Researcher: A tyrosine on one strand of the Thauera tail terminator lies amid a patch of nonpolar side chains. What suits such a site?

Target: MAAEPIDFMALEPLLLDRLRAALPAHVHVLAARDLAGLTEGTQLTPAVHVLYRDYRPGRAPASGWEELDQLWLTVIAVRNVSTLSTNEAVRADAGPLMGAVIGALGGWRPDLRGYKPLSLDGAPAAGYRAGFGYFPLGWRAPMRVRAACTGEP

Starting binder: DELEEEIEEASEELEKYDYESNAGQLAWFMLKMARRELNDDSDDSRRRIRSAIRQARSFLRRLRRRAQ

Modeller: The binder presents its second and third helices there. All structures and binding effects discussed here are computed, not measured. Each design is compared with the template, the best binder so far.

Researcher: What about Glu20Leu, Leu26Gln, Arg47Glu and Arg62Trp together?

Modeller: Binder Glu20 hydrogen-bonds through its backbone to target Gln43, Leu26 rests against target Leu35 and His49, Arg47 lies near target Arg56, and Arg62 bonds to the target backbone at Ala36 and Leu38. The set is expected to hurt greatly. No reliable pose emerges; burying a polar glutamine at 26 is one possible cause.

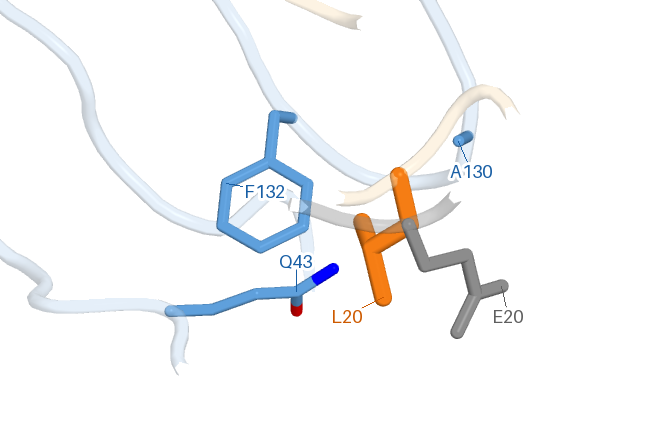
Glu20Leu, laid onto the earlier pose near Gln43 and Phe132, with the old side chain gray, the new one orange and target residues blue. The close-ups each come from a single predicted structure, whose polar contacts are dashed; some don't hold up in repeat predictions, and the text doesn't count them.

Researcher: And Phe29Lys with Arg66His?

Modeller: Phe29, on helix 2, nestles among target Val75, Gly127, Tyr134 and Pro136, while Arg66, on helix 3, forms a salt bridge with target Glu40. These swaps are expected to hurt badly. The pose becomes uncertain, perhaps because lysine brings charge into a greasy patch.

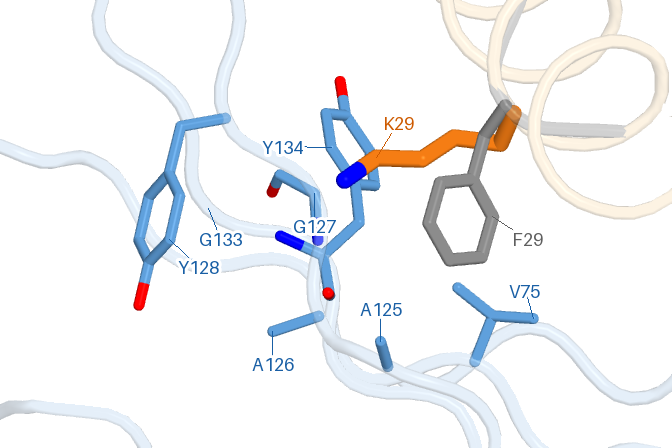
Phe29Lys, laid onto the earlier pose near target Val75, Gly127 and Tyr134.

Researcher: What do Gln55Glu and Arg62Asn do?

Modeller: Both old residues hydrogen-bond from helix 3 to the target backbone, Gln55 at Tyr52 and Arg62 at Ala36 and Leu38. Binding is expected to stay about level, and the template stands. The replacements only graze the target, so those bonds appear dispensable.

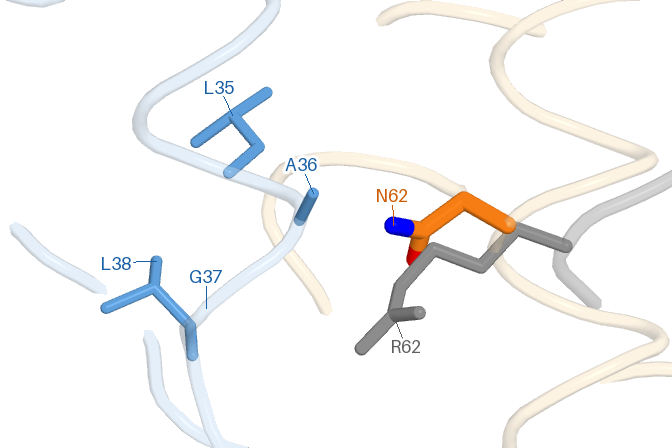
Arg62Asn beside target Leu35, Ala36 and Leu38.

Researcher: How about Gln25Arg with Leu26Tyr?

Modeller: Gln25 touches target Phe132 and hydrogen-bonds to Tyr134, while Leu26 meets target Leu35 and His49. The pair is expected to hurt severely. With no dependable pose, I can only suspect that the larger side chains crowd this stretch of helix 2.

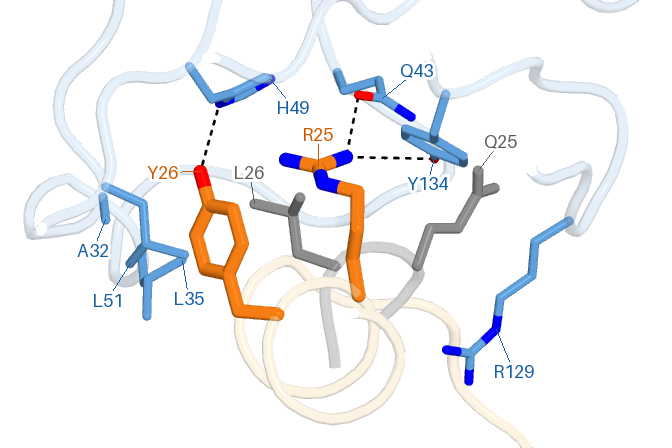
Gln25Arg and Leu26Tyr near target Leu35, His49 and Tyr134.

Researcher: Suppose Phe29Ser comes with Ala52Glu?

Modeller: Phe29 covers the target patch around Tyr134, whereas Ala52 has no lasting contact. This design is expected to hurt, and its placement is unclear. Small, polar serine probably leaves the patch uncovered, though the glutamate may contribute.

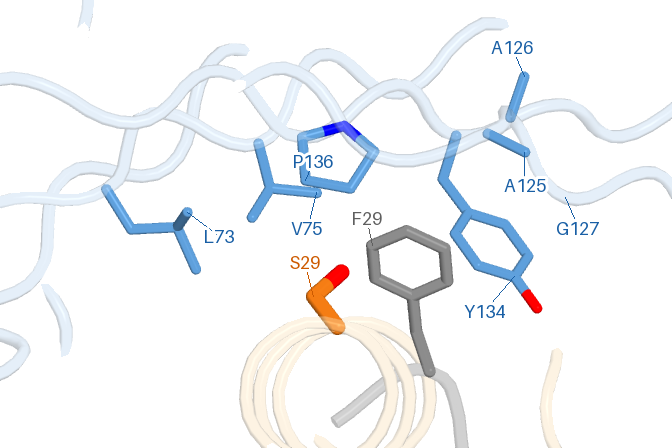
Phe29Ser near target Val75, Tyr134 and Pro136.

Researcher: What of Asp18Glu and Leu26Arg?

Modeller: Asp18, in a loop, makes no steady contact; Leu26 leans on target Leu35 and His49. Together the swaps are expected to hurt a great deal. No pose is trustworthy, but a long, charged arginine in leucine's space seems the likelier culprit.

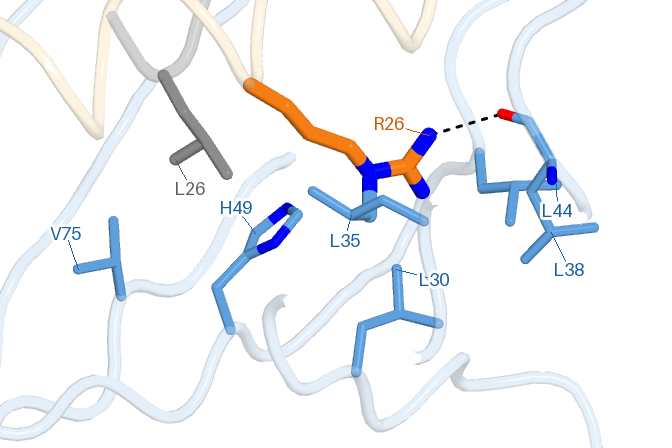
Leu26Arg near target Leu35, Leu38 and His49.

Researcher: And Phe29Met with Lys32Glu?

Modeller: Phe29 sits in the nonpolar patch, and Lys32 lies against target Gly127. Little change is expected, so the template stays. Met29 still reaches target Tyr134 and Pro136, while Glu32 loses contact. Unlike lysine or serine, methionine is sizeable and hydrophobic, which may be enough here.

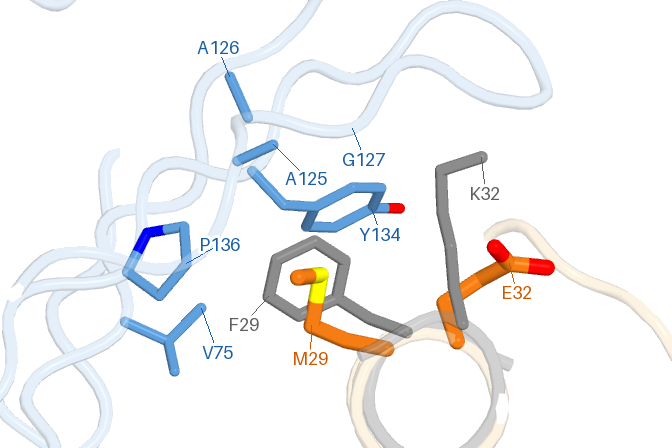
Phe29Met and Lys32Glu near target Gly127, Tyr134 and Pro136.

Researcher: How do Asp18Tyr and Arg36Tyr fare?

Modeller: Asp18 has no regular partner, while Arg36 hydrogen-bonds to the backbone of target Ala125 and Ala126. The swaps are expected to hurt. The pose is unresolved, but tyrosine may be unable to match arginine's spread of hydrogen-bond donors along that loop.

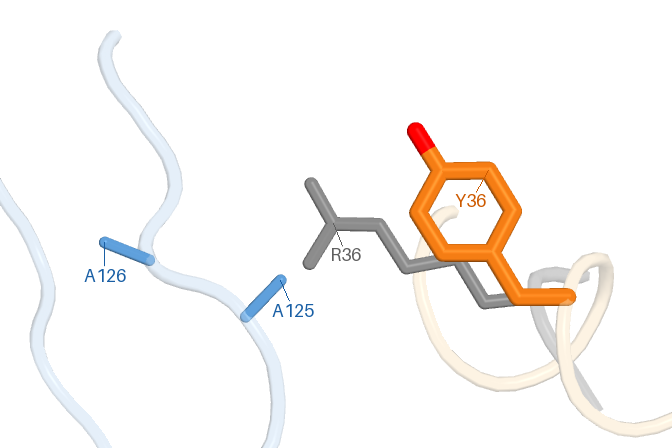
Arg36Tyr, laid onto the earlier pose beside target Ala125 and Ala126.

Researcher: What happens with Gln55Ile and Arg66Gln?

Modeller: Gln55 bonds to the backbone of target Tyr52, and Arg66 pairs with target Glu40. This design is expected to help greatly and becomes the template. Ile55 brushes target Leu51, Tyr52 and Arg53, and Gln66 skims Leu35 and Ala36. Binder Arg54 gains a bond to the backbone of target Arg53, whose salt bridge with binder Glu37 disappears. Isoleucine may suit the partly nonpolar strand, but such light contacts hardly explain the gain.

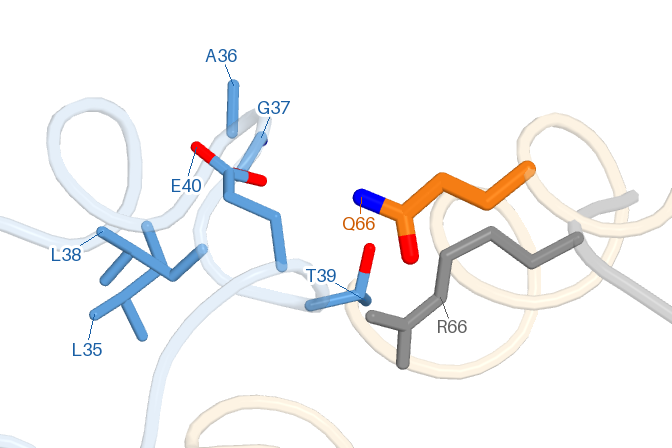
Arg66Gln near target Leu35, Ala36 and Glu40.

Researcher: What about Tyr19Pro, Gln25Asp, Ser51Gly and Phe59Tyr?

Modeller: In the new template, Tyr19 contacts target Arg129, Gln25 meets Gln43 and Tyr134, Ser51 touches Arg53, and Phe59 covers Ala32 and Leu35. The combination is expected to hurt. Asp25 gains a salt bridge with target Arg129, but Pro19 and Gly51 keep only faint contact, and Tyr59 leaves target Ala32. Lost packing, or glycine loosening helix 3, may outweigh the new charge pair.

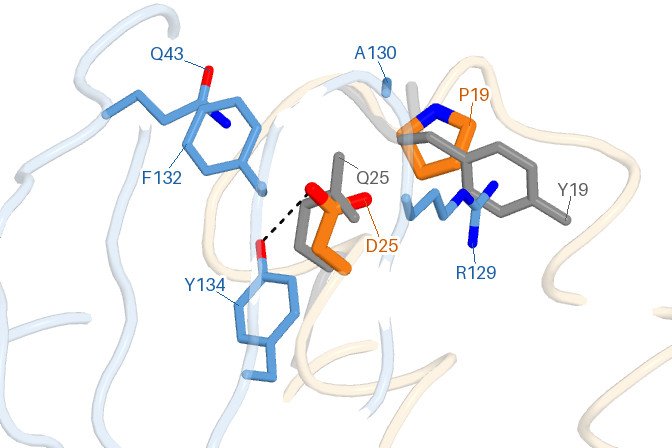
Gln25Asp and Tyr19Pro near target Gln43, Arg129 and Tyr134.

Researcher: And Asp18Asn with Gly24Ser?

Modeller: Neither old residue touches the target consistently. The pair is expected to help, and both swaps enter the template. Asn18 grazes target Glu40, Ser24 stays clear, and binder Gln25 gains a hydrogen bond to target Gln43. Removing negative charge near Glu40 could matter, as could replacing a flexible glycine in helix 2.

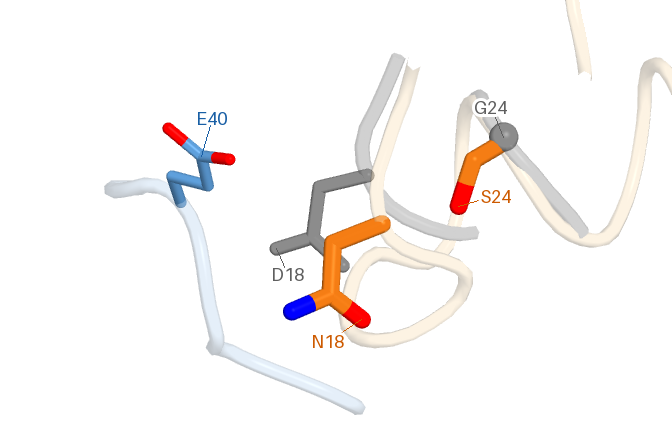
Asp18Asn and Gly24Ser, with target Glu40.

Researcher: What comes of Ser21Ala, Asn22Ala, Ala52Tyr and Arg62Ile?

Modeller: Ser21 skims the target loop around Gln43. Asn22 touches target Leu35, Gln43 and His49 and bonds to the Leu44 backbone. Ala52 has no steady partner, and Arg62 contacts target Leu35 and Ala36, bonding to their backbone. These swaps are expected to help and are carried forward. Both alanines stay by target Gln43, binder Tyr52 lies against target Arg53, and Ile62 rests on Leu35 and Ala36. Nonpolar packing plausibly compensates for lost hydrogen bonds, though no single swap can take the credit.

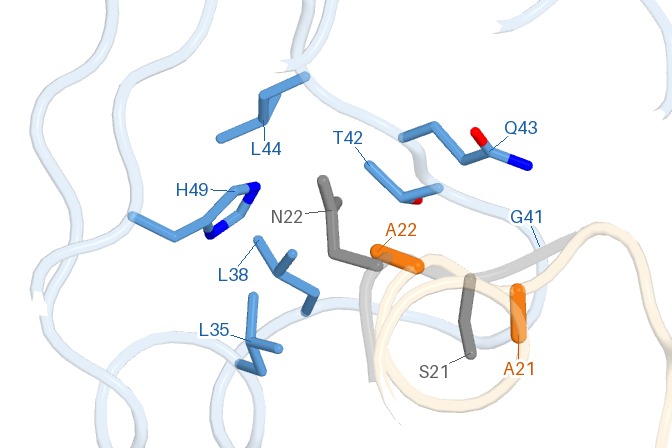
Asn22Ala and Ser21Ala near target Gly41, Gln43 and Leu44.

Researcher: How about Trp28Leu with Phe59Asp?

Modeller: Trp28 spans target Gly127, Tyr128, Arg129 and Tyr134; Phe59 covers target Ala32, Leu35 and Leu51. The design is expected to hurt heavily, and no convincing pose remains. Leucine offers less surface than tryptophan, and aspartate puts charge against nonpolar residues, so either could be responsible.

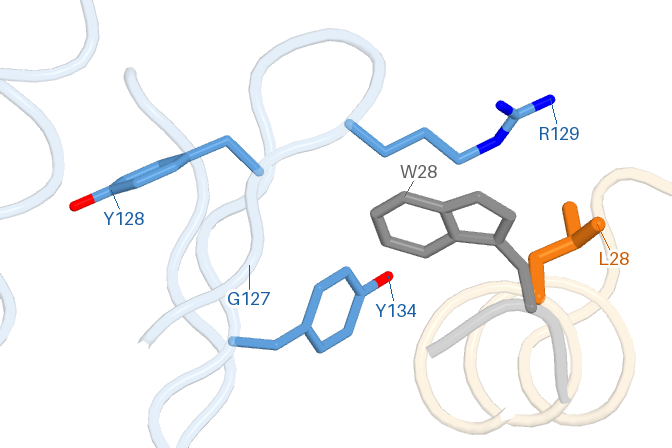
Trp28Leu near target Gly127, Tyr128, Arg129 and Tyr134.

Researcher: And Leu26Phe, Arg47Tyr, Arg48Ile and Phe59Ile?

Modeller: Leu26 now meets target His49 and Tyr134. Arg47 forms a salt bridge with target Asp54 and bonds to the Tyr55 backbone, Arg48 flanks target Arg53, and Phe59 covers its nonpolar spot. Expect these swaps to hurt substantially. The pose is doubtful. Positions 26 and 59 remain hydrophobic, so their shape may matter, or the lost arginines may.

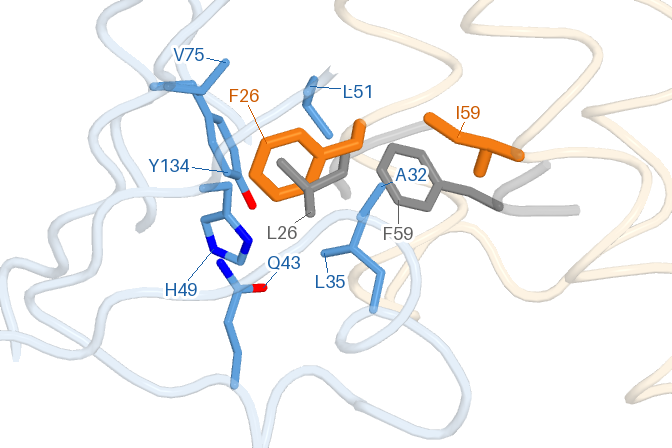
Leu26Phe and Phe59Ile near target Leu35, His49, Leu51 and Tyr134.

Researcher: What do Glu20Tyr and Leu26Ala do?

Modeller: Glu20 holds target Gln43 through its backbone, and Leu26 sits against target His49 and Tyr134. This pair is expected to hurt sharply. The binder has no settled placement; alanine may leave a cavity, although the tyrosine could also disturb the loop.

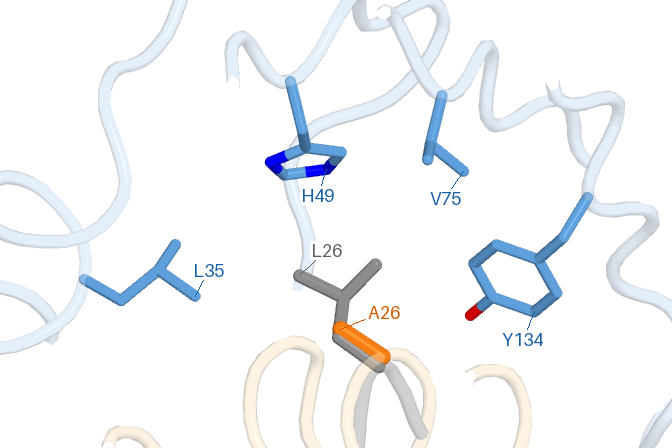
Leu26Ala, laid onto the earlier pose near target Leu35, His49 and Tyr134.

Researcher: What about Leu26Glu, Arg54Trp, Ile55Trp and Gln66Met?

Modeller: Leu26 contacts target His49 and Tyr134. Arg54 bonds to the target backbone at Tyr52 and Arg53, Ile55 brushes that strand, and Gln66 bonds to the backbone at Leu35 and Leu38. The set is expected to hurt greatly. Glu26 hydrogen-bonds to target His49, Trp55 reaches target Ala32 and Leu51, and Met66 meets target Thr39. However, Trp54 loses contact and binder Arg47 loses its salt bridge. Those losses, plus charge buried at 26, probably outweigh the additions.

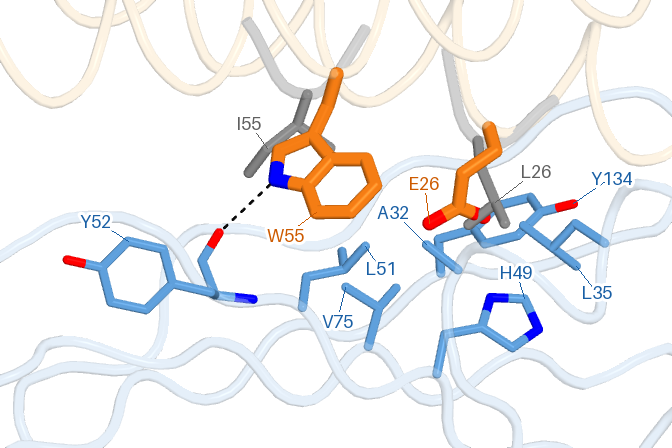
Leu26Glu and Ile55Trp near target Ala32, His49, Leu51 and Tyr52.

Researcher: Which design is best overall?

Modeller: The one carrying Asp18Asn, Ser21Ala, Asn22Ala, Gly24Ser, Ala52Tyr, Gln55Ile, Arg62Ile and Arg66Gln. It is predicted to bind far better than the start, with a confidently modelled interface.

Final binder: DELEEEIEEASEELEKYNYEAAASQLAWFMLKMARRELNDDSDDSRRRIRSYIRIARSFLRILRRQAQ

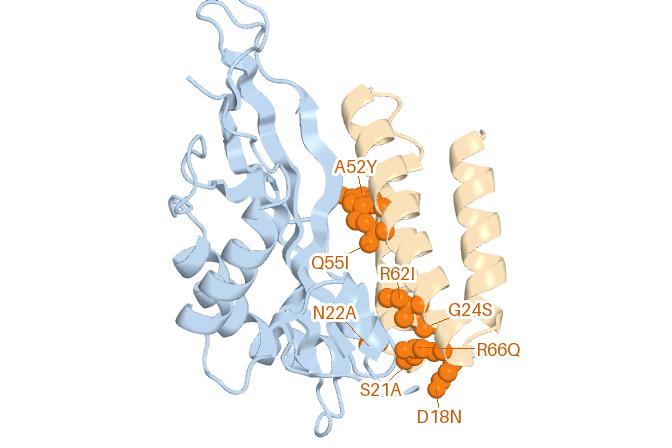
The final complex, with the target pale blue, the binder pale orange and side chains that differ from the start as orange spheres.

Researcher: So what does this target want?

Modeller: The predictions favor a hydrophobic face on helix 2 around target Tyr134: leucine at binder position 26, tryptophan at 28, and phenylalanine, or perhaps methionine, at 29. Arg36 borders it, bonding to the target backbone.

On helix 3 they favor Phe59 and Ile62 against target Leu35, isoleucine at 55 and tyrosine at 52. Arg47 pairs with target Asp54, while Arg54 and Gln66 bond to exposed target backbone.

They disfavor charged or small polar residues in the hydrophobic core, and every design replacing Leu26 or Phe59 is expected to hurt. Since swaps always come in groups, these preferences are inferences, strongest at 26 and 29.